# Mutations in a minibinder against ribosomal protein L7Ae

The target is a putative ribosomal protein L7Ae from Parabasalia, possibly a single domain of it. The site is mostly helical and mixes hydrophobic side chains with charged and polar ones.

Target sequence: METVIEHGLHQINLSGNVAKGIRCTIKAILKGKARLVLLADDCENKDYKNLVAGLCKKHNVKLQAVEKKELLGRALGLTHFKADGSVRRQMNCGACAIIRYGSVDTQELDEFRKAFDPAVEEQA

Starting minibinder, 91 residues: GRELVRIMRNNGIDEKVIRAAQDTYKLLREEDHMGEEEATLMALAMSSYVVVKRYGPDSPQVQGVKNELERRGAKMALEVHEEVKEKAINN

Computed backbone of the complex, before any changes:
Amino acid sequence: METVIEHGLHQINLSGNVAKGIRCTIKAILKGKARLVLLADDCENKDYKNLVAGLCKKHNVKLQAVEKKELLGRALGLTHFKADGSVRRQMNCGACAIIRYGSVDTQELDEFRKAFDPAVEEQA
Amino acid sequence: GRELVRIMRNNGIDEKVIRAAQDTYKLLREEDHMGEEEATLMALAMSSYVVVKRYGPDSPQVQGVKNELERRGAKMALEVHEEVKEKAINN
């Protein structure tokens, strides 16, 4: 399940549009652009999780929990590079919002959408 | 942040709420890469849930948070404050 999330989200980040981090996630929800929000359960900050979950409920946006904020960081390509081009470190991400899934027809995107995209149910 | 602590103390907010807001500030700095001022104002706004629950929606503490965000011209943080306040009232 989390492999499907990581690989699908990675693909969506490449070909679609994903709001990364709580600031951009909140903005996407408030503007009605968020199709799906992912929130890491291992985020220890209750205000962070309460805000995201509360906004999703108020705005009728599906919230998908993931176990680790490291998973979101990896999927979303949050790699820091030093000036010499070497990798500094993979960074975590506590929350993100899918704005647009992209149009690239890949197995990873298809599996993700079948499992988590609420709009797929509407088309069936 | 020290600025976040000062603002909250000046508005009569107790140390338990301030500590939670400091944790939020740290998260915003580290994972969302916000500058110090933006993270201060956003953490202040996000604390409104607990501030409303603890002191009430019409309390001087809630008004103090709103006033500080307005004084700073923090448009997004004000939107967050209002959304979080409404959520706290309705739950």
């Amino acid at each position: 399940m989390e492999t499907v999330i990581e690989h699908g989200l990675h693909q969506i980040n490449l070909s679609g549009n994903v709001a990364k981090g709580i600031r951009c996630t909140i903005k996407a929800i408030l503007k009605g652009k968020a199709r799906l929000v992912l929130l890491a359960d291992d985020c220890e900050n209750k205000d962070y999780k309460n805000l995201v979950a509360g906004l999703c409920k108020k705005h009728n946006v599906k919230l998908q929990a993931v176990e680790k904020k490291e998973l979101l960081g990896r999927a979303l390509g949050l790699t820091h590079f030093k000036a010499d081009g070497s990798v500094r470190r993979q960074m975590n991400c506590g929350a993100c919002a899918i704005i647009r899934y992209g149009s690239v027809d890949t197995q990873e995107l298809d599996e993700f959408r079948k499992a988590f995209d609420p709009a797929v149910e509407e088309q069936a | 942040g020290r600025e976040l602590v000062r603002i909250m103390r000046n508005n009569g907010i107790d140390e338990k709420v301030i500590r939670a807001a400091q944790d939020t500030y740290k998260l915003l700095r580290e994972e969302d890469h916000m500058g110090e001022e933006e993270a201060t104002l956003m953490a202040l706004a996000m604390s409104s849930y607990v501030v409303v629950k603890r002191y009430g929606p019409d309390s001087p503490q809630v008004q103090g948070v709103k006033n500080e965000l307005e004084r700073r011209g923090a448009k997004m943080a004000l939107e967050v404050h209002e959304e979080v306040k409404e959520k706290a009232i309705n739950n």

On the target, the site includes I22, I26, Y48, L51 and L55, along with R23, D47, K58 and K69. The binder meets it mainly through helices 2, 3 and 5. Every structure and binding outcome here is computed, not measured.

## L28I

What happens when binder L28, in helix 2, becomes isoleucine?

Predicted affinity is lower, and the starting design remains the running best. Leucine only grazes target I22, yet with isoleucine the binder cannot be placed reliably. So light a contact explains little; isoleucine's branching near the backbone may suit the helix less well.

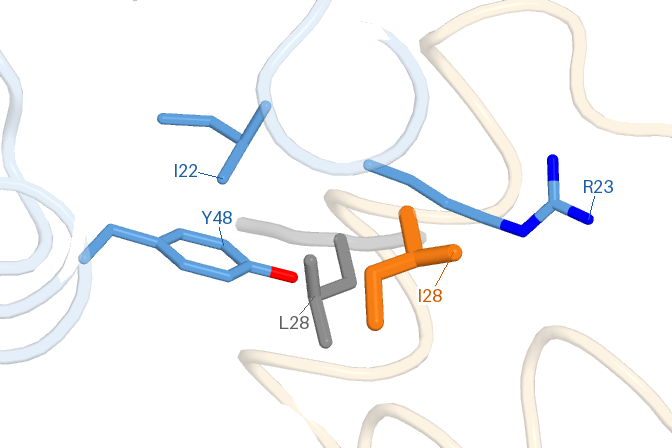
L28I beside target I22, R23 and Y48, with the old side chain gray, the new one orange and target residues blue. Throughout, dashed lines are the polar contacts of just the one model drawn; a bond that most other predictions lack is treated as absent in the text.

## K87Y

How does tyrosine fare in place of binder K87, in helix 5?

The modelled interface improves, and K87Y is kept. Lysine rests against target G54, while tyrosine reaches both G54 and K57. Binder Y49 also gains contact with target N50. Glycine leaves an open patch on a helix, which a flat ring may cover well.

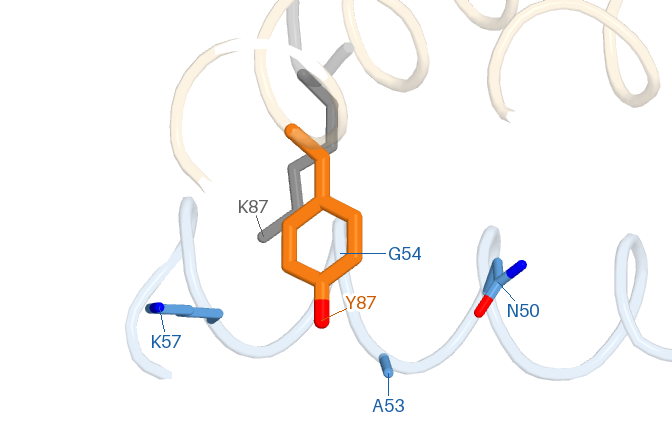
K87Y with target N50, A53, G54 and K57.

## D32E

What comes of lengthening binder D32, in helix 2, to glutamate?

The mutation is predicted to strengthen binding greatly and joins the running best. Aspartate touches target I22 and hydrogen-bonds to its backbone. Glutamate does the same, lies against target G21 and Y48, and adds a hydrogen bond to Y48. Since the charge is unchanged, extra reach is the likely benefit.

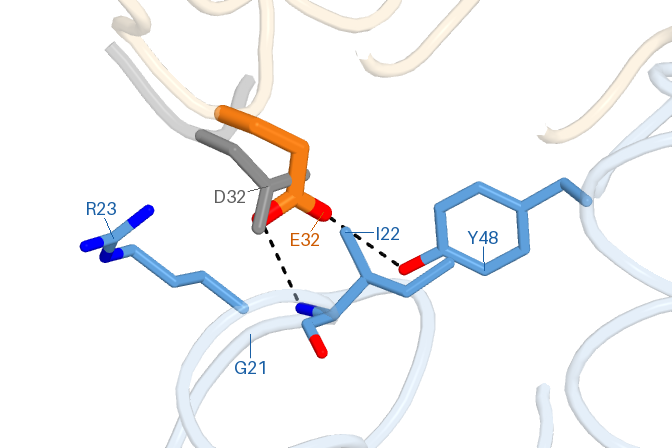
D32E with target G21, I22, R23 and Y48.

## V50R

What does arginine do in place of binder V50, in helix 3?

Predicted affinity is about the same, so valine stays. Valine only brushes target D47, whereas arginine forms a salt bridge with it. However, binder T24 and M46 lose their contacts with D47, and binder Y49 leaves target N50, which may cancel the gain.

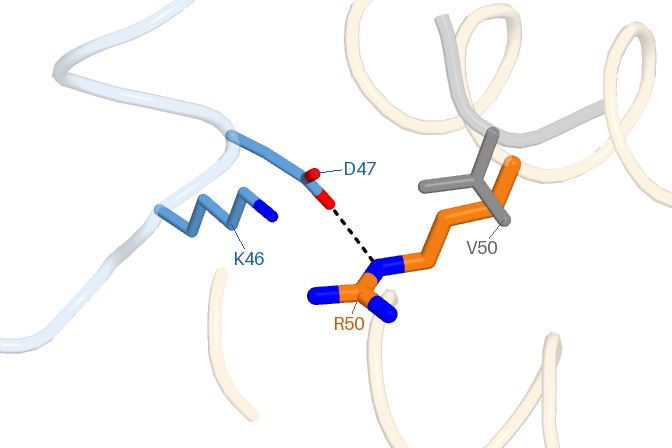
V50R with target K46 and D47.

## M46L

How does leucine compare with binder M46, in helix 3?

The modelled interface deteriorates sharply, and methionine is retained. Methionine nestles against target D47, Y48 and L51, while the leucine variant has no dependable bound arrangement. Both are hydrophobic, so methionine's length and flexibility probably matter.

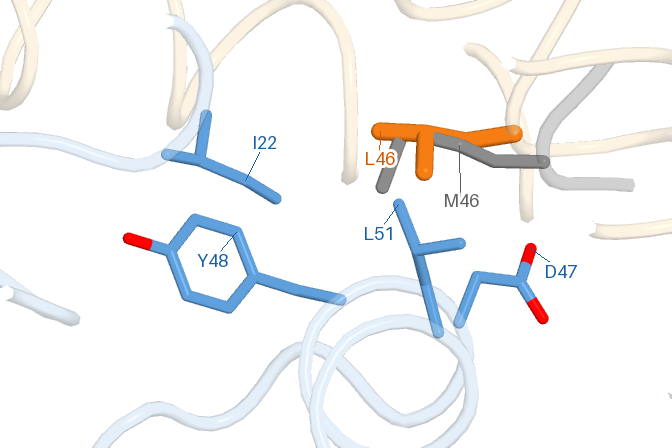
M46L with target I22, D47, Y48 and L51.

## L28N+E38Q

What if binder L28 in helix 2 becomes asparagine and E38 in helix 3 becomes glutamine?

Predicted affinity is far lower, and neither is kept. Neutral glutamine gives up the salt bridge to target R23. Asparagine hydrogen-bonds to target Y48, but binder E32 loses its own hydrogen bond to that ring, and binder L27 loses its packing there. Either mutation could be responsible.

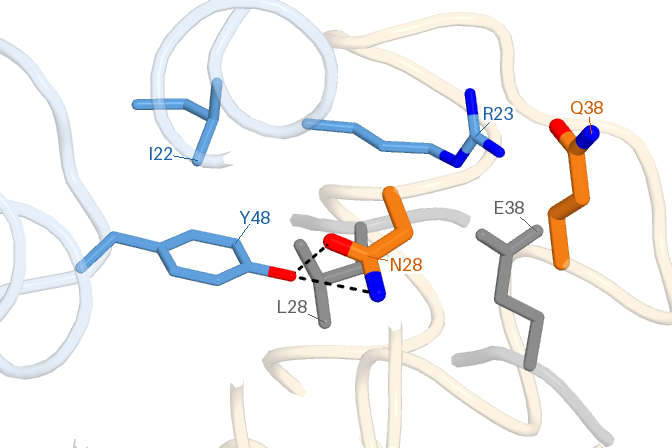
L28N+E38Q with target I22, R23 and Y48.

## M46L+E86W

What follows from pairing M46L in binder helix 3 with E86W in helix 5?

The pair is predicted to weaken binding severely and is dropped. Beforehand, M46 touches target D47, Y48 and L51, and E86 forms a salt bridge with target K58; afterwards, the binder's placement is uncertain. M46L alone has a similar effect, so little can be said about E86W.

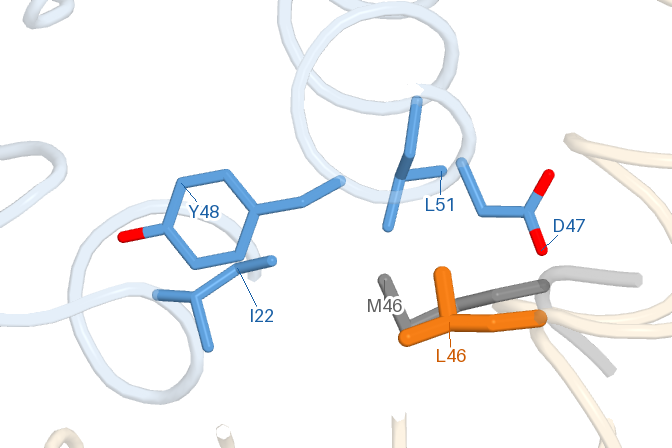
M46L near target I22, D47, Y48 and L51.

## V84M

What is the effect of methionine at binder V84, in helix 5?

Predicted affinity is higher, and V84M is carried forward. Valine meets target L51, while methionine spans N50 and L51. The longer chain seems to fill this space better, although binder Y87 loses a contact with target A53.

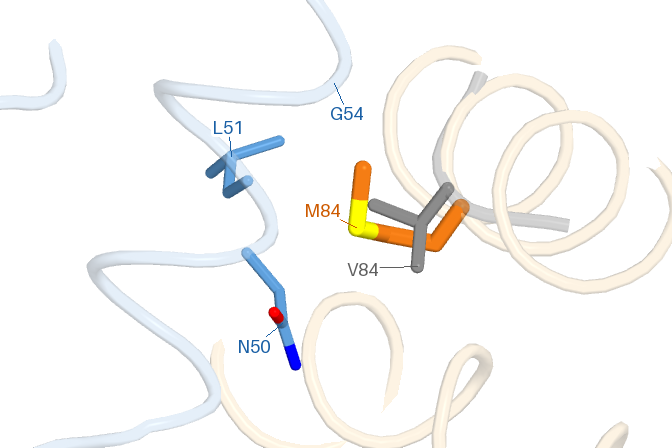
V84M with target N50, L51 and G54.

## L27P

How does the design respond to proline at binder L27, in helix 2?

The modelled interface deteriorates badly, so leucine stays. Leucine lies against target N45 and Y48, and no trustworthy complex emerges with proline. Lacking a backbone NH, proline probably distorts the helix as well as removing that packing.

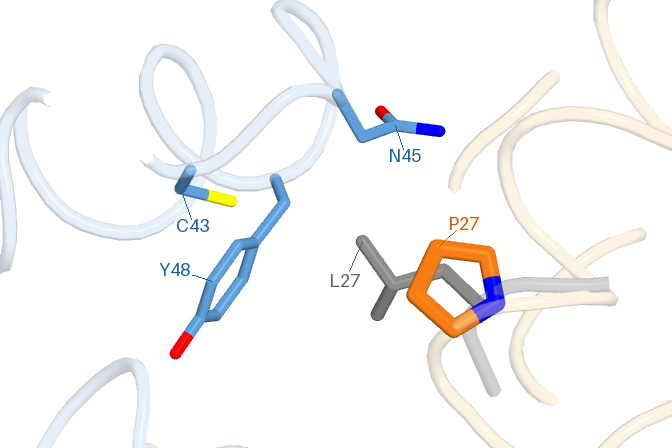
L27P with target C43, N45 and Y48.

## L28Y+E83D

What happens with tyrosine at binder L28, in helix 2, and aspartate at E83, in helix 5?

Predicted affinity is much lower, and the running best stands. L28 barely reaches target I22, while E83 touches target L30 and L55, pairs with K58 and hydrogen-bonds to H59. The variant cannot be positioned with confidence. Tyrosine's bulk or aspartate's shorter reach could be the cause.

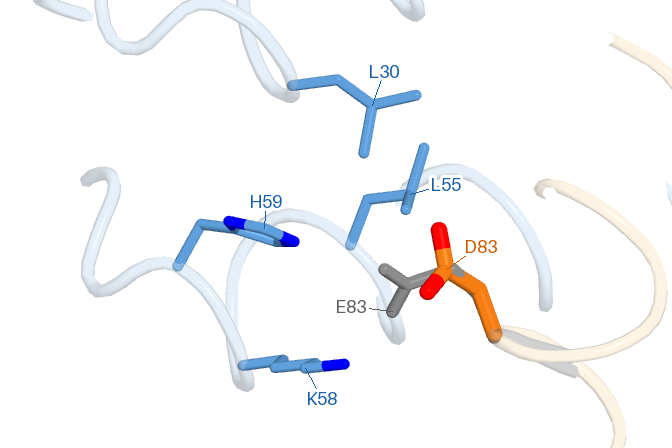
E83D, with the variant laid onto the earlier design's pose, beside target L30, L55, K58 and H59.

## Y49F

What does changing binder Y49, in helix 3, to phenylalanine do?

The modelled interface is essentially unchanged, and tyrosine remains. Either ring sits against target N50, suggesting that the hydroxyl contributes little.

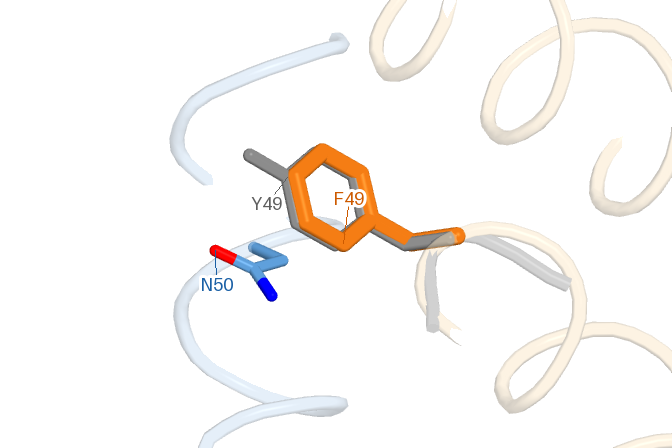
Y49F with target N50.

## E32R

What comes of reversing the charge at binder E32, in helix 2, with arginine?

This is predicted to weaken binding greatly, and glutamate is retained. The hydrogen bonds to target Y48 and the I22 backbone vanish, and arginine meets target M91 as the binder shifts. Binder E31 also loses its salt bridge to target K69. The spot appears to need a hydrogen-bond acceptor, which arginine's side chain is not.

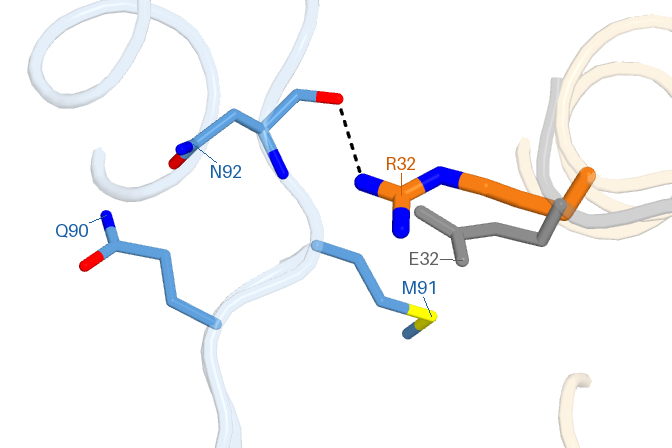
E32R, with the old binder laid onto the new pose, beside target Q90, M91 and N92.

## T24H

How does histidine fare at binder T24, in helix 2?

Predicted affinity is far lower, so threonine stays. Both residues hydrogen-bond to target N45 and D47, and histidine also presses against D47. Elsewhere, binder M46 loses target L51, and binder E83 gains L51 but loses its hydrogen bond to target H59. The larger ring may nudge the interface out of register.

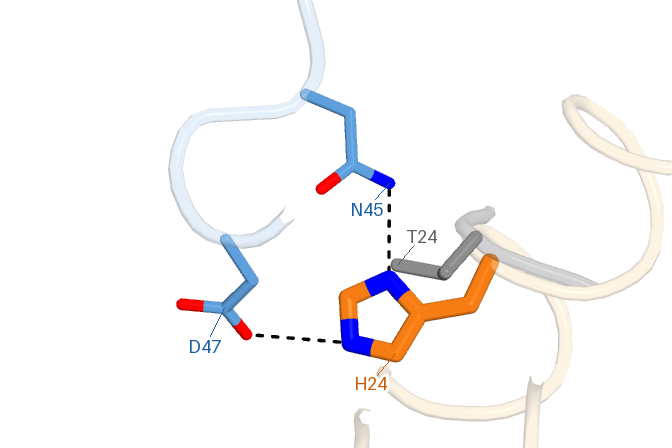
T24H with target N45 and D47.

## Y87W+N91E

What if binder Y87 in helix 5 becomes tryptophan and N91, in the terminal loop, becomes glutamate?

The modelled interface deteriorates, and both are set aside. Tyrosine covers target N50 and G54, while tryptophan covers G54 and K57. Asparagine's hydrogen bond to target K57 is lost, and glutamate finds no lasting partner. The trial does not separate these effects.

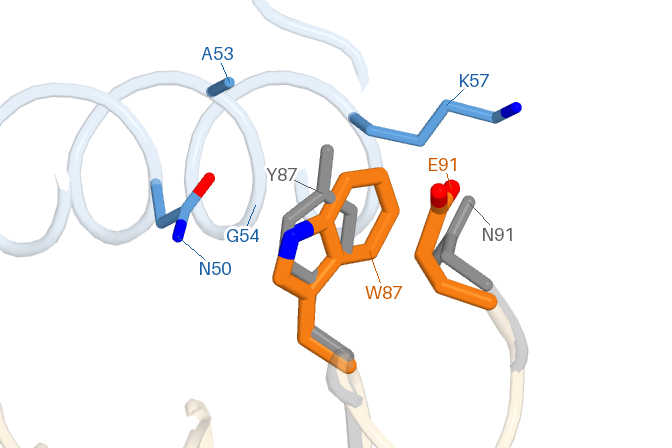
Y87W+N91E with target N50, A53, G54 and K57.

## M76N+E83G

What do asparagine at binder M76 and glycine at E83, both in helix 5, do together?

They are predicted to weaken binding and are not kept. Methionine lies across target R23, I26 and K27, whereas asparagine only skims K27 and L30. Glycine gives up glutamate's packing and its bonds to target K58 and H59. Lost contact at either position, or a floppier helix, could explain the result.

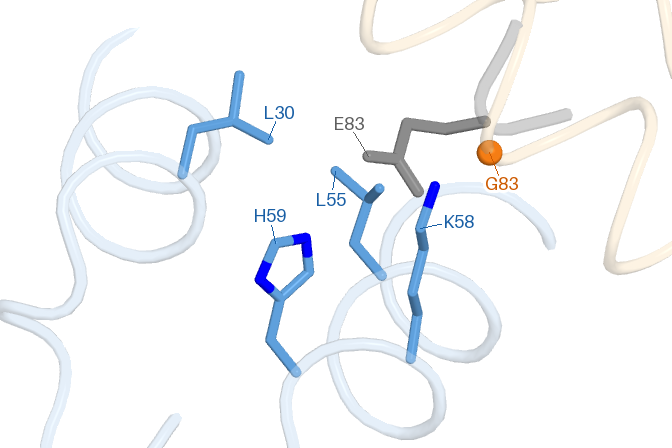
E83G with target L30, L55, K58 and H59.

## D23A

What is the effect of trimming binder D23, in helix 2, to alanine?

Predicted affinity hardly moves, and aspartate remains. Both side chains make only glancing contact with target N45, so the position looks peripheral.

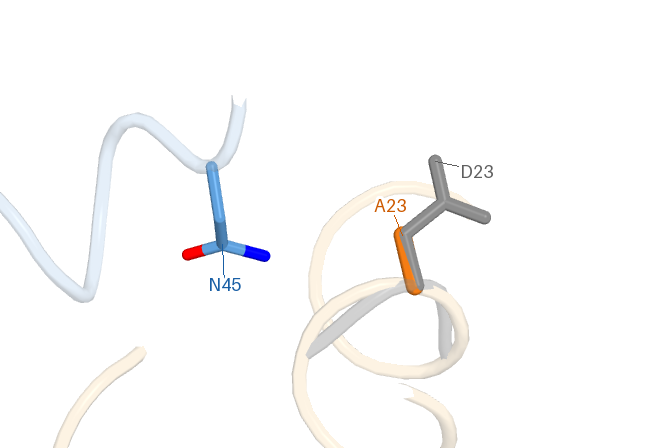
D23A with target N45.

## V50R+E83V

What follows from combining arginine at binder V50, in helix 3, with valine at E83, in helix 5?

The modelled interface improves, and both enter the running best. Arginine forms a salt bridge with target D47, again at the expense of contacts from binder T24 and M46. V83 gives up glutamate's bonds to target K58 and H59 and sits against G54 and L55, while binder M84 and Y87 gain packing. V50R alone makes little difference in an earlier design, which points to E83V or the combination, perhaps through a closer hydrophobic fit.

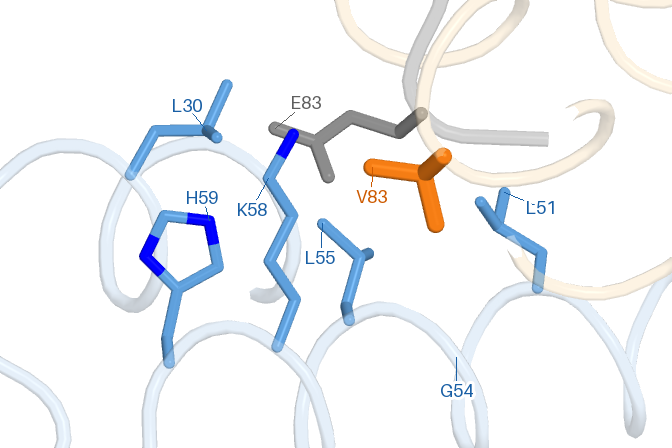
E83V with target L30, L51, G54, L55, K58 and H59.

## S47V

How does valine compare with binder S47, in helix 3?

Predicted binding is much the same, so serine stays. Either residue scarcely reaches target D47. Binder T24 regains its hydrogen bond to D47 while binder M84 loses contact with it, shifts that may balance out.

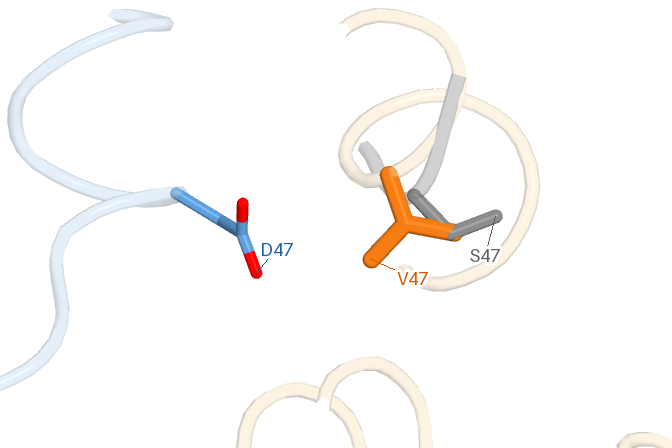
S47V with target D47.

## R50K

What happens when binder R50, in helix 3, becomes lysine?

The modelled interface holds about level, and arginine is retained. Lysine keeps the salt bridge to target D47 without arginine's packing, so that packing seems to add little.

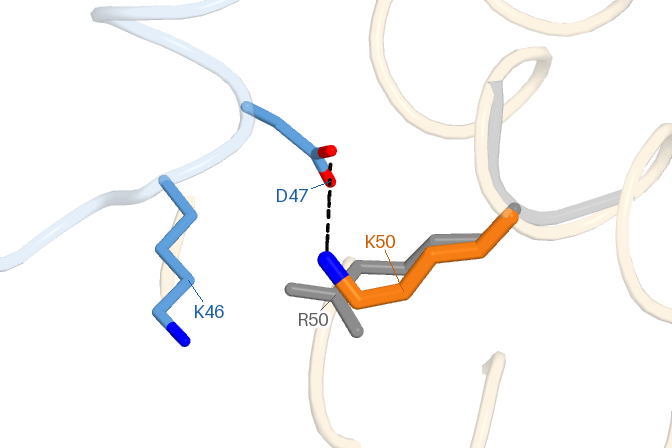
R50K with target K46 and D47.

## The overall best design

The best design carries D32E+V50R+E83V+V84M+K87Y. Its predicted affinity is far higher than the starting design's, and its interface is modelled with confidence.

Final sequence: GRELVRIMRNNGIDEKVIRAAQDTYKLLREEEHMGEEEATLMALAMSSYRVVKRYGPDSPQVQGVKNELERRGAKMALEVHEVMKEYAINN

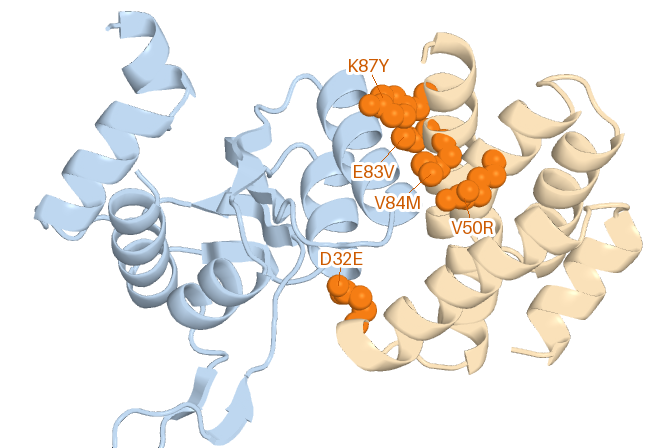
The whole final complex, with the target pale blue, the binder pale orange and side chains that differ from the start as orange spheres.

## What this target wants from a binder

The predictions most clearly favor glutamate at binder position 32, an acceptor long enough to reach both target Y48 and the I22 backbone. They also favor flexible methionines at binder positions 46 and 84 against target L51, tyrosine at 87 over target G54, and a compact threonine at 24 beside target N45. Binder L27 against target Y48, and binder M76 and V80 against target I26, extend the hydrophobic contact.

Valine at binder position 83 is favored in company with a positive residue at 50, where arginine and lysine serve about equally. Binder E31, E38 and E86 form modelled salt bridges with target K69, R23 and K58, though no trial isolates their worth. Binder positions 23, 47 and 49 tolerate the mutations tried.

The predictions argue against arginine at binder position 32, leucine at 46, proline at 27 and histidine at 24. They also favor leaving binder L28 alone despite its light contact, although only isoleucine is tested there by itself.